User: Which surface does this 67-residue minibinder cover on its target, an IrrE N-terminal-like domain-containing protein from Eubacteriales?

Target: MNYEDLLNEYTDEDLIIKEKPLQSSNGRIYNNRIAIRKDMPTVDKTCTLAEELGHYYTSSGDILDQENISNRKQEHRARMWAYSKLLPLQFFVLAFKHGCRSIHETAEFLEVSEEFLVDCINAYYSKYGPFLETNGYLFMFSETGLNISKKIV

Starting binder: MSEEEILKLKEKNMIFASYGALKEMRSWLRKEIKELEKDDDEESKKRAKEFEFLLAVIEYDIKEAEQ

Computed backbone of the complex, before any changes:
């Protein structure tokens, strides 16, 4: 899923997404308005927009009442939402089938930044543990590493 | 397992891990294989064999990194 696909799917009457010359951050959200830093590579815009959309769709009123702990939980929820949209486990299988052998090749194929991909792998390690078996594939996760094996009959 | 067999098996796997991550995967695989060997059913034997193939790939990469 690329930047244009993400914009087309999530832009509606109630959610305003605009590119702006932000200086101190890559993205901001206030109520129903998302601003994305204009002078970034497109893959960075994609990843940033996915995270801001994560804030929009997973936020609740408790952010205002529980400052630091609530903000860390909200940031985690937003990132997990973004990962589920841009890097569902099936996309890693597609990268494997395509022949990707490195972080660089995988990030290029999946149209995300390398940083976003590595952060996603680390988050999936925390969520699923060191291994996960699904649909005939075995995933092994670590903090910065991923192995995908097709099961041997 | 011969080096040729390991390299062929490596072509079937997507591995991008740091040296520390490879050692963590090795330690984990060794532990899981040992636990699976306590059971004698066909599913446990099959899974242990799958992990042994993966362990061979991981150990090859660790050996290359230590040279």
């Amino acid at each position: 899923m690329n930047y244009e696909d993400l914009l087309n799917e999530y832009t509606d009457e109630d959610l305003i997404i605009k590119e702006k010359p932000l200086q101190s951050s890559n993205g901001r959200i206030y109520n129903n308005r998302i601003a994305i830093r204009k002078d970034m590579p497109t893959v960075d815009k994609t990843c940033t927009l996915a995270e801001e959309l994560g804030h929009y769709y997973t936020s609740s009123g408790d952010i205002l009442d529980q400052e630091n702990i609530s903000n860390r939980k909200q940031e985690h929820r937003a990132r997990m939402w973004a990962y589920s949209k841009l890097l569902p486990l099936q996309f890693f299988v597609l990268a494997f089938k395509h022949g990707c052998r490195s972080i660089h090749e995988t990030a290029e194929f999946l149209e995300v930044s390398e940083e976003f991909l590595v952060d996603c792998i680390n988050a999936y390690y925390s969520k699923y543990g060191p291994f996960l078996e699904t649909n005939g594939y075995l995933f092994m996760f670590s903090e910065t590493g991923l192995n995908i094996s097709k099961k041997i009959v | 397992m011969s080096e040729e067999e390991i390299l062929k098996l490596k072509e079937k796997n997507m591995i991008f891990a740091s040296y520390g991550a490879l050692k963590e995967m090795r330690s984990w695989l060794r532990k899981e294989i040992k636990e699976l060997e306590k059971d004698d059913d066909e599913e446990s034997k099959k899974r242990a064999k799958e992990f042994e193939f993966l362990l061979a790939v991981i150990e090859y990469d660790i050996k290359e990194a230590e040279q």

Advisor: It covers the edge and face of a small sheet. All structures and outcomes here are computed, not measured. Binder M14 and F16 pair their backbones with target I148 and L146, while their side chains reach toward the helices carrying target F96 and I103. The binder's second and third helices lie across target F131, L138 and M140.

User: With that as the baseline, what does F16Y+A17D do?

Advisor: Besides pairing with the target strand, binder F16 nestles among target S102, I103, I121 and L146, while A17 grazes target T144 and G145. The modelled interface deteriorates. The variant cannot be placed reliably, so any cost of burying a hydroxyl or a charge is conjecture.

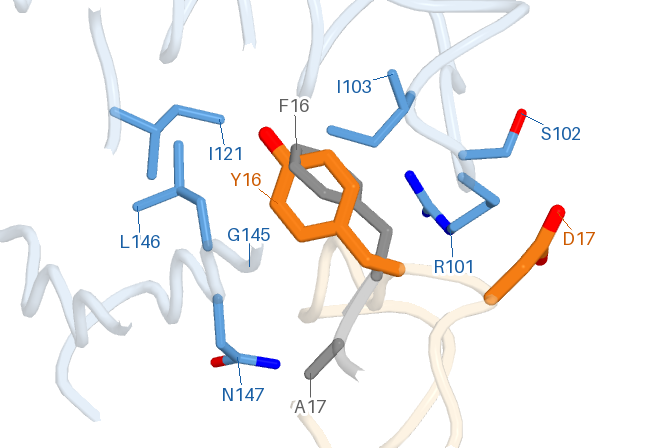
F16Y+A17D near target I103, I121 and L146, with old side chains gray, new ones orange and target residues blue. The close-ups each come from a single predicted structure, whose polar contacts are dashed; some don't hold up in repeat predictions, and the text doesn't count them.

User: And K10D+L54K?

Advisor: Binder K10 just reaches target R101, and L54 skims target L138, M140, N147 and S149. This is a poorer predicted binder, with no dependable pose. Lysine's charge may be unwelcome on that partly hydrophobic surface, though K10D could also be responsible.

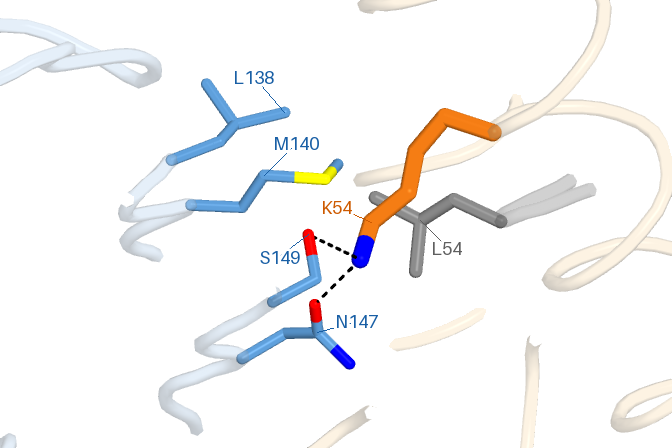
L54K beside target L138, M140, N147 and S149.

User: How does E11R+A21W fare?

Advisor: Binder E11 hydrogen-bonds through its backbone to target R101, and A21 lightly meets target S142 and T144. Predicted affinity falls. The new contacts are uncertain, but arginine might repel R101, and tryptophan might lack room.

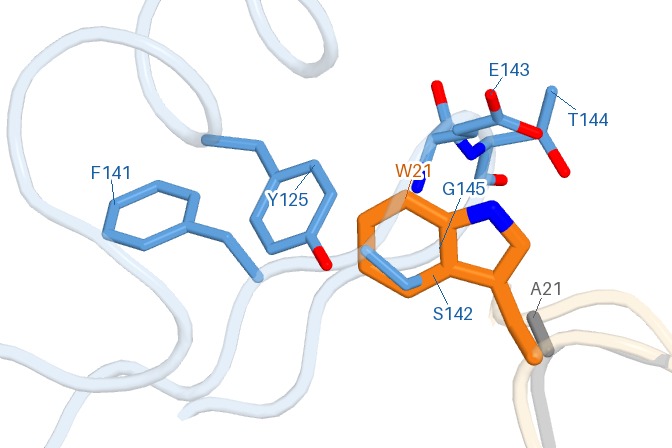
A21W laid onto the baseline's pose, near target Y125, S142 and T144.

User: What about A21Y+L54T?

Advisor: Binder A21 sits at the fringe of target S142 and T144, and L54 rests loosely over the sheet. The predicted effect is negative. Without a trustworthy pose, I cannot separate possible crowding by tyrosine from threonine's poor fit to a helix.

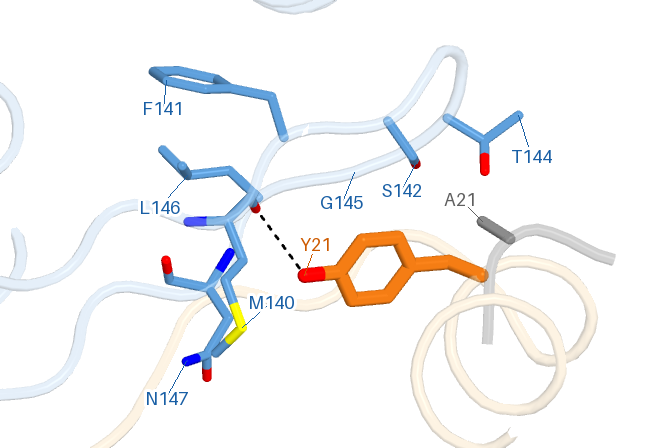
A21Y near target M140, S142 and T144.

User: What happens with A21L+E50Q?

Advisor: Both old contacts are faint, binder A21 with target S142 and T144, and E50 with target K151 and I152. The pair is predicted to be harmful, and its placement is unresolved. Each bulky replacement for A21 so far accompanies a decline, hinting at limited space.

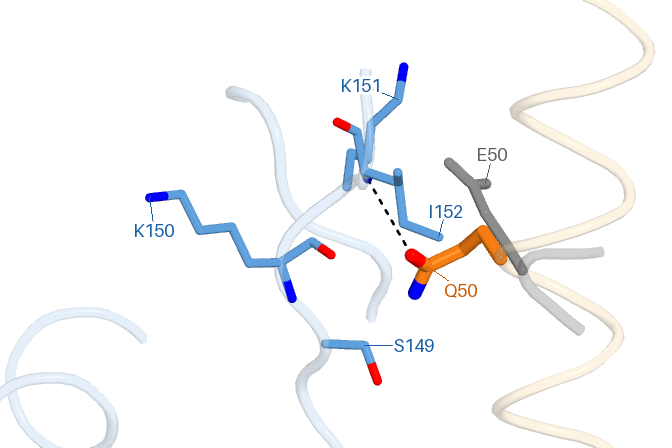
E50Q beside target S149, K151 and I152.

User: And F51H+F53M, in the third helix?

Advisor: Binder F51 leans on target L138, and F53 on target I152. Predicted binding is about unchanged, so the baseline stays. Neither phenylalanine seems essential at this stage, but the model is too uncertain to show why.

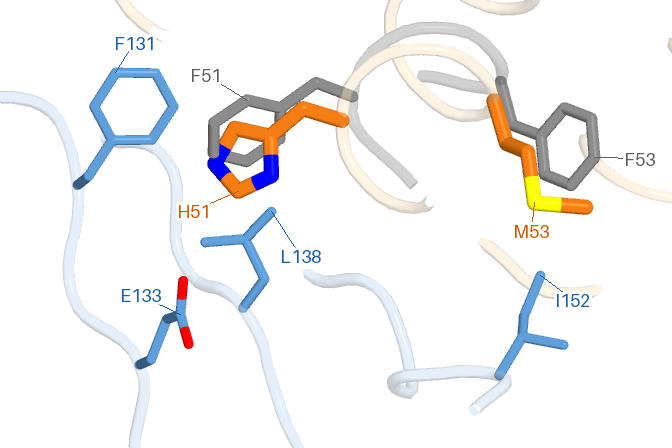
F51H+F53M with target F131, E133, L138 and I152.

User: What does M25E+E50M do?

Advisor: Binder M25 lies against target M140 and G145, while E50 brushes target K151 and I152. The result is a poorer predicted binder. No clear pose emerges, though putting a carboxylate against methionine is a plausible cost.

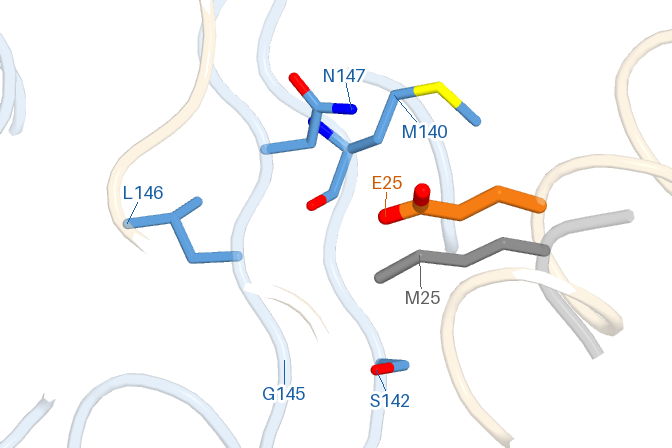
M25E near target M140, G145 and N147.

User: How about A21P+E50Q?

Advisor: Binder A21 again gives up slight contact with target S142 and T144, and E50 with target K151 and I152. The pair is predicted to be harmless but is not kept. Since A21L+E50Q shares the glutamine, proline appears better tolerated than leucine. Its compactness may be why, although the geometry is unreliable.

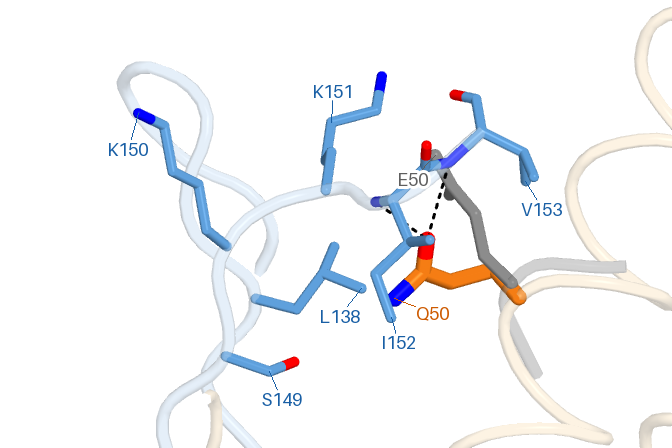
E50Q near target L138, K151, I152 and V153.

User: What comes of K10R+N13L?

Advisor: Binder K10 grazes target R101, and N13 rests against target S149 and hydrogen-bonds to it. Predicted affinity drops. The variant's position is unclear, but leucine's side chain cannot form that bond, which may matter.

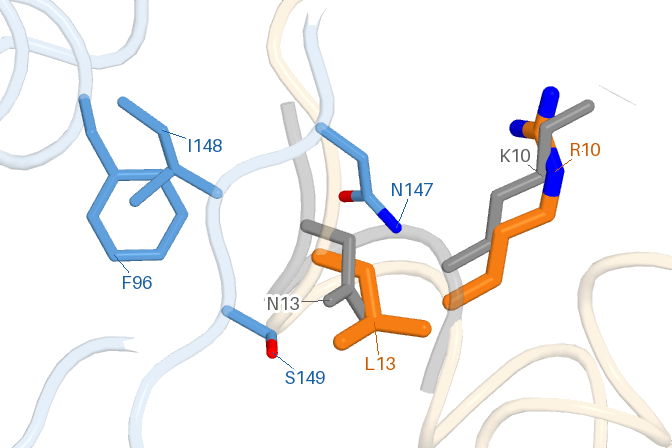
K10R+N13L with target F96, N147, I148 and S149.

User: And A21F+E50Y?

Advisor: Binder A21 is marginally in touch with target S142 and T144, as E50 is with target K151 and I152. The modelled interface deteriorates. There are no firm contacts to read, but the result fits a dislike of bulk at position 21.

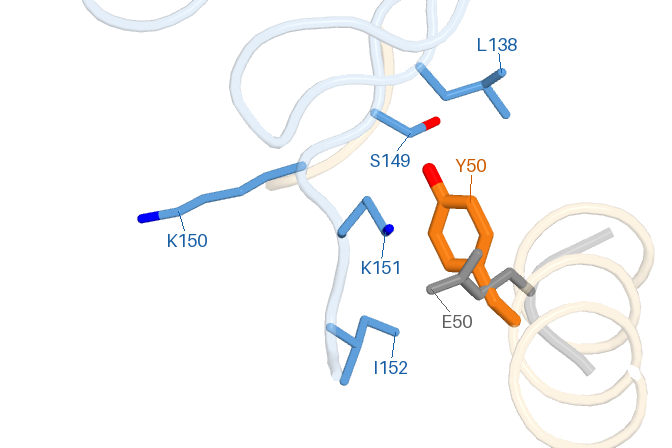
E50Y beside target L138, K151 and I152.

User: What does E24Q+L54N give?

Advisor: Binder E24 hydrogen-bonds to target Y125, and L54 skims target L138, M140, N147 and S149. The modelled interface improves, and this becomes the baseline.

Binder N54 now hydrogen-bonds to target N147 and S149, while Q24 leaves Y125 and only grazes target S142. Elsewhere, binder K12 pairs its backbone with target K150, N13 bonds to target N147, and W28 trades target M140 for Y125. A short amide that donates and accepts hydrogen bonds may suit this polar spot better than leucine, lysine or threonine, though neither mutation is tested alone.

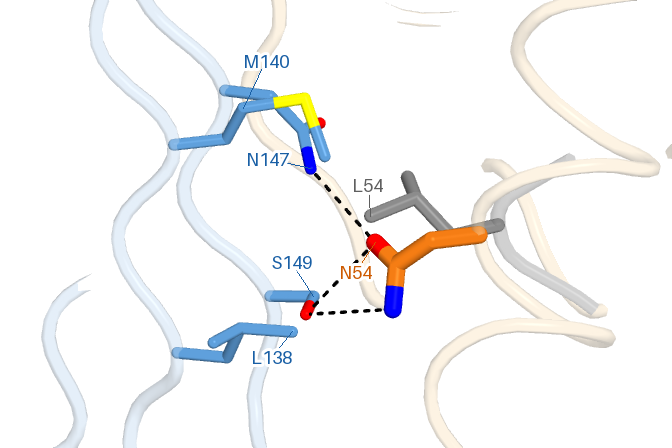
L54N with target L138, M140, N147 and S149.

User: From there, what about K12Q+E50L?

Advisor: Binder K12 has its backbone bond to target K150 and touches I152. In this baseline, binder E50 lies along target K151, I152 and V153, bonding to the backbone of I152 and V153. Predicted affinity rises, and both mutations carry forward.

Q12 keeps the backbone bond, L50 settles against target L138 and K151, and binder M25 gains target N147. Leucine may extend the hydrophobic cover over L138, but Q12's share is unknown.

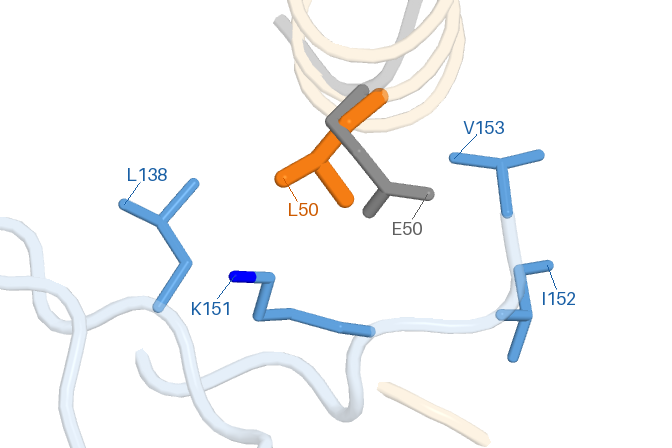
E50L near target L138, K151, I152 and V153.

User: How does F16L+K49R turn out?

Advisor: Binder F16 sits among target S102, I103, T106, I121 and L146, and K49 rests on target V153. This is a far better predicted binder and the new baseline.

L16 keeps the backbone pairing with L146 and most of those neighbors, losing target I121 and adding R101. Binder M14 regains target A95, and R49 hardly reaches V153. The smaller leucine may let the strand seat more comfortably, although this trial does not isolate it.

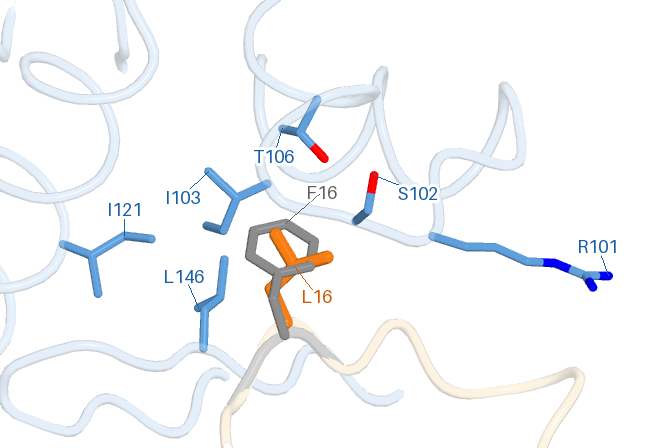
F16L among target R101, I103, T106, I121 and L146.

User: What about L16F+W28S?

Advisor: Binder L16 contacts target R101, S102, I103, T106 and L146, while W28 covers target Y125, P130, F131 and S142. Predicted affinity falls sharply, so the baseline holds.

F16 swaps target R101 for I121, binder M14 loses target A95, and S28 retains only P130 and F131. New contacts from binder Q24 to target S142 and E143, and from N54 to target M140, do not compensate. Either added bulk at 16 or lost coverage at 28 could be the cause.

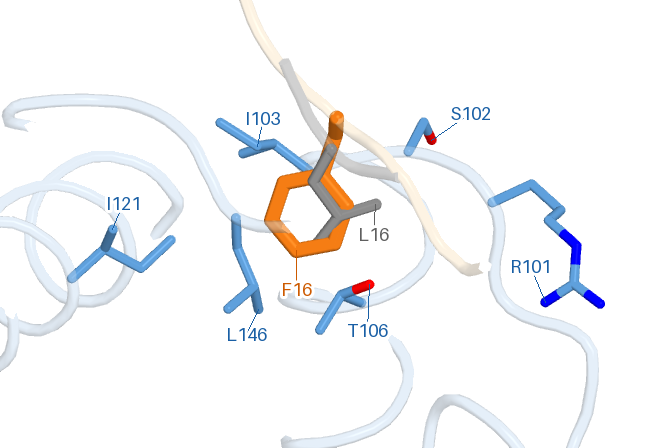
L16F among target R101, I103, I121 and L146.

User: And N13F+W28T?

Advisor: Binder N13 bonds to target N147 and touches S149, and W28 spans target Y125, P130, F131 and S142. The predicted effect is about neutral, and neither mutation is kept.

F13 still touches S149, and T28 meets target P130, F131 and M140. Hydrogen bonds from binder Q12 to target K150 and from N54 to target S149 disappear. Binder Q24 and M25 gain target S142, and Q24 bonds to the backbone of target E143. These shifts may cancel out, and tryptophan seems replaceable in this combination.

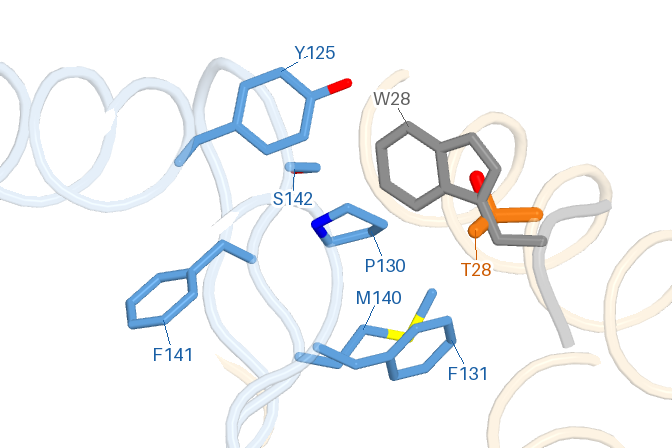
W28T near target Y125, P130, F131 and M140.

User: What does L16F+F53D do?

Advisor: Binder L16 occupies the pocket by target I103 and L146, while F53 only brushes target V153. The modelled interface deteriorates greatly.

F16 keeps leucine's neighbors, D53 has no lasting contact, and binder M14 again loses target A95. Those small changes do not explain so large a drop. Phenylalanine may fit awkwardly, or aspartate may weaken the binder's helix.

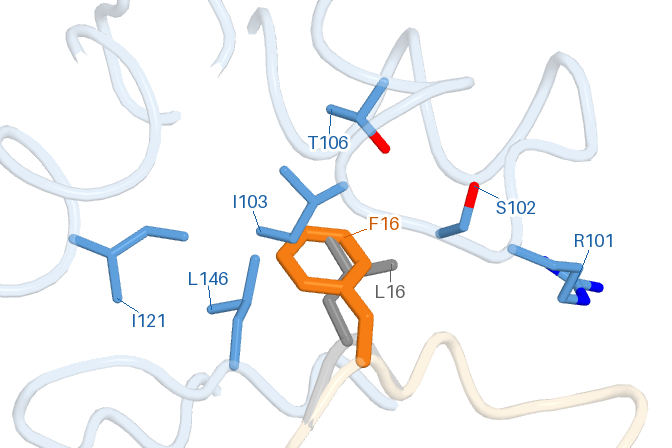
L16F beside target S102, I103, T106 and L146.

User: How about M25L+L50E?

Advisor: Binder M25 stretches across target M140, G145, L146 and N147, and L50 contacts target L138 and K151. The predicted effect is strongly negative.

L25 reaches only target M140 and S142. E50 forms a salt bridge with K151 but leaves L138, and binder R47 now sits near K151's like charge. Binder Q24 gains target S142 and E143, but L16 loses target R101, W28 loses S142, and N54 loses its bond to N147. Poorer packing at either mutated site probably outweighs the salt bridge.

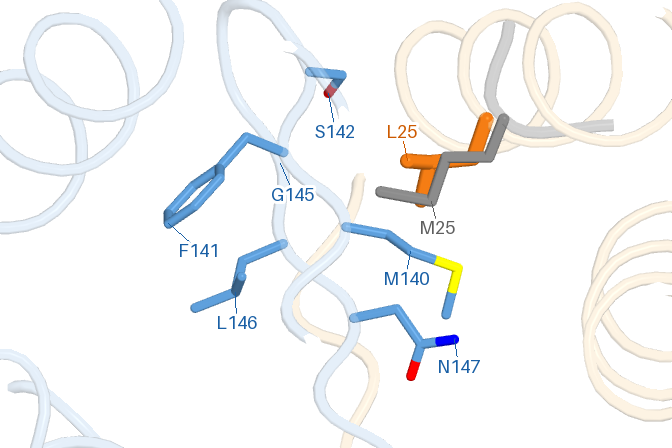
M25L near target M140, S142, G145 and N147.

User: And L16F+I58V?

Advisor: Binder L16 lies among target R101, S102, I103, T106 and L146, and I58 just reaches target N147. The variant is a much poorer predicted binder.

F16 loses R101, and V58 makes no consistent contact. With large declines alongside three different partners, L16F is the likely common cause, perhaps because the rigid ring suits this pocket less well.

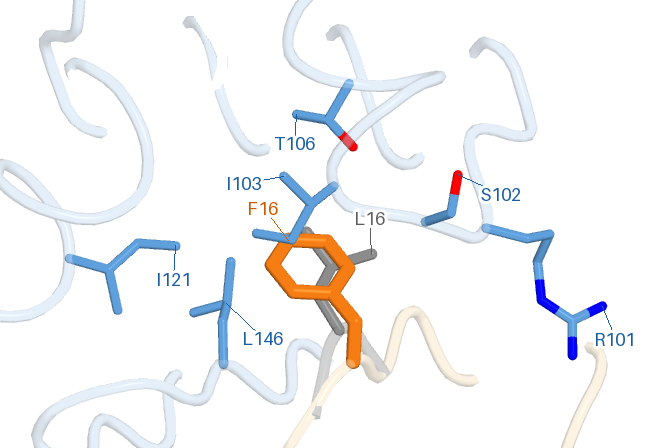
L16F with target R101, I103, T106 and L146.

User: What about L9Q+R49L?

Advisor: Binder L9 grazes target I152, and R49 target V153. Predicted affinity is essentially level, and the baseline stays. Q9 remains at the edge of I152, and L49 has no stable contact. Both positions look peripheral, which also points to F16L as the main contributor in F16L+K49R.

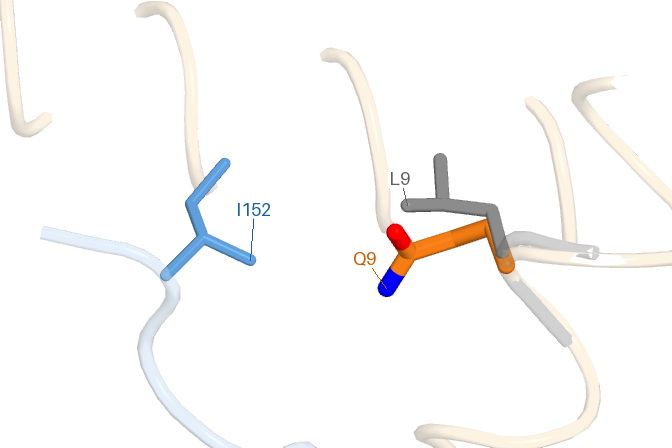
L9Q beside target I152.

User: Which design comes out best overall?

Advisor: The one carrying K12Q+F16L+E24Q+K49R+E50L+L54N. It is a far better predicted binder than the start, with a confidently modelled interface.

Final binder: MSEEEILKLKEQNMILASYGALKQMRSWLRKEIKELEKDDDEESKKRARLFEFNLAVIEYDIKEAEQ

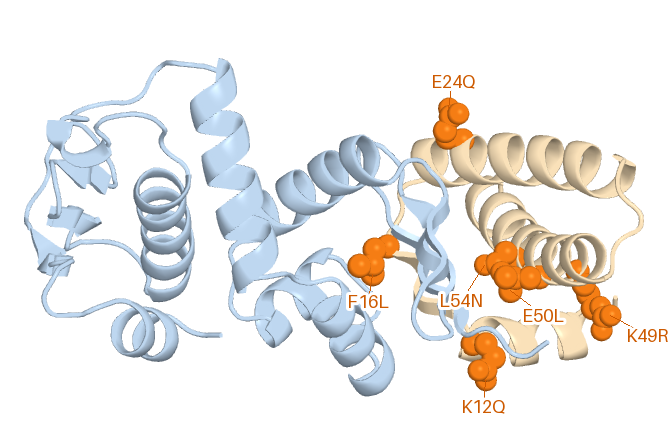
The whole final complex, with the target pale blue, the binder pale orange and side chains that differ from the start as orange spheres.

User: So what does this target want from a binder?

Advisor: The predictions favor backbone pairing along the sheet's edge, from binder Q12, M14 and L16 to target K150, I148 and L146. Hydrophobic side chains accompany it, with M14 by target A95, F96 and C100, and leucine at 16 by target I103 and T106.

Over the sheet's face, they favor flexible methionine at binder position 25, with L29, L50 and F51 helping to cover target F131, L138 and M140. Binder W28 adds coverage, though threonine is tolerated alongside N13F. Polar partners complete the interface: binder N54 bonds to target N147 and S149, and binder R47 forms a salt bridge with target E133.

The predictions disfavor aromatic rings at binder position 16, bulky residues at 21, glutamate or leucine at 25, and lysine or threonine at 54. Because every trial pairs mutations, these preferences are inferences, best supported at positions 16 and 21.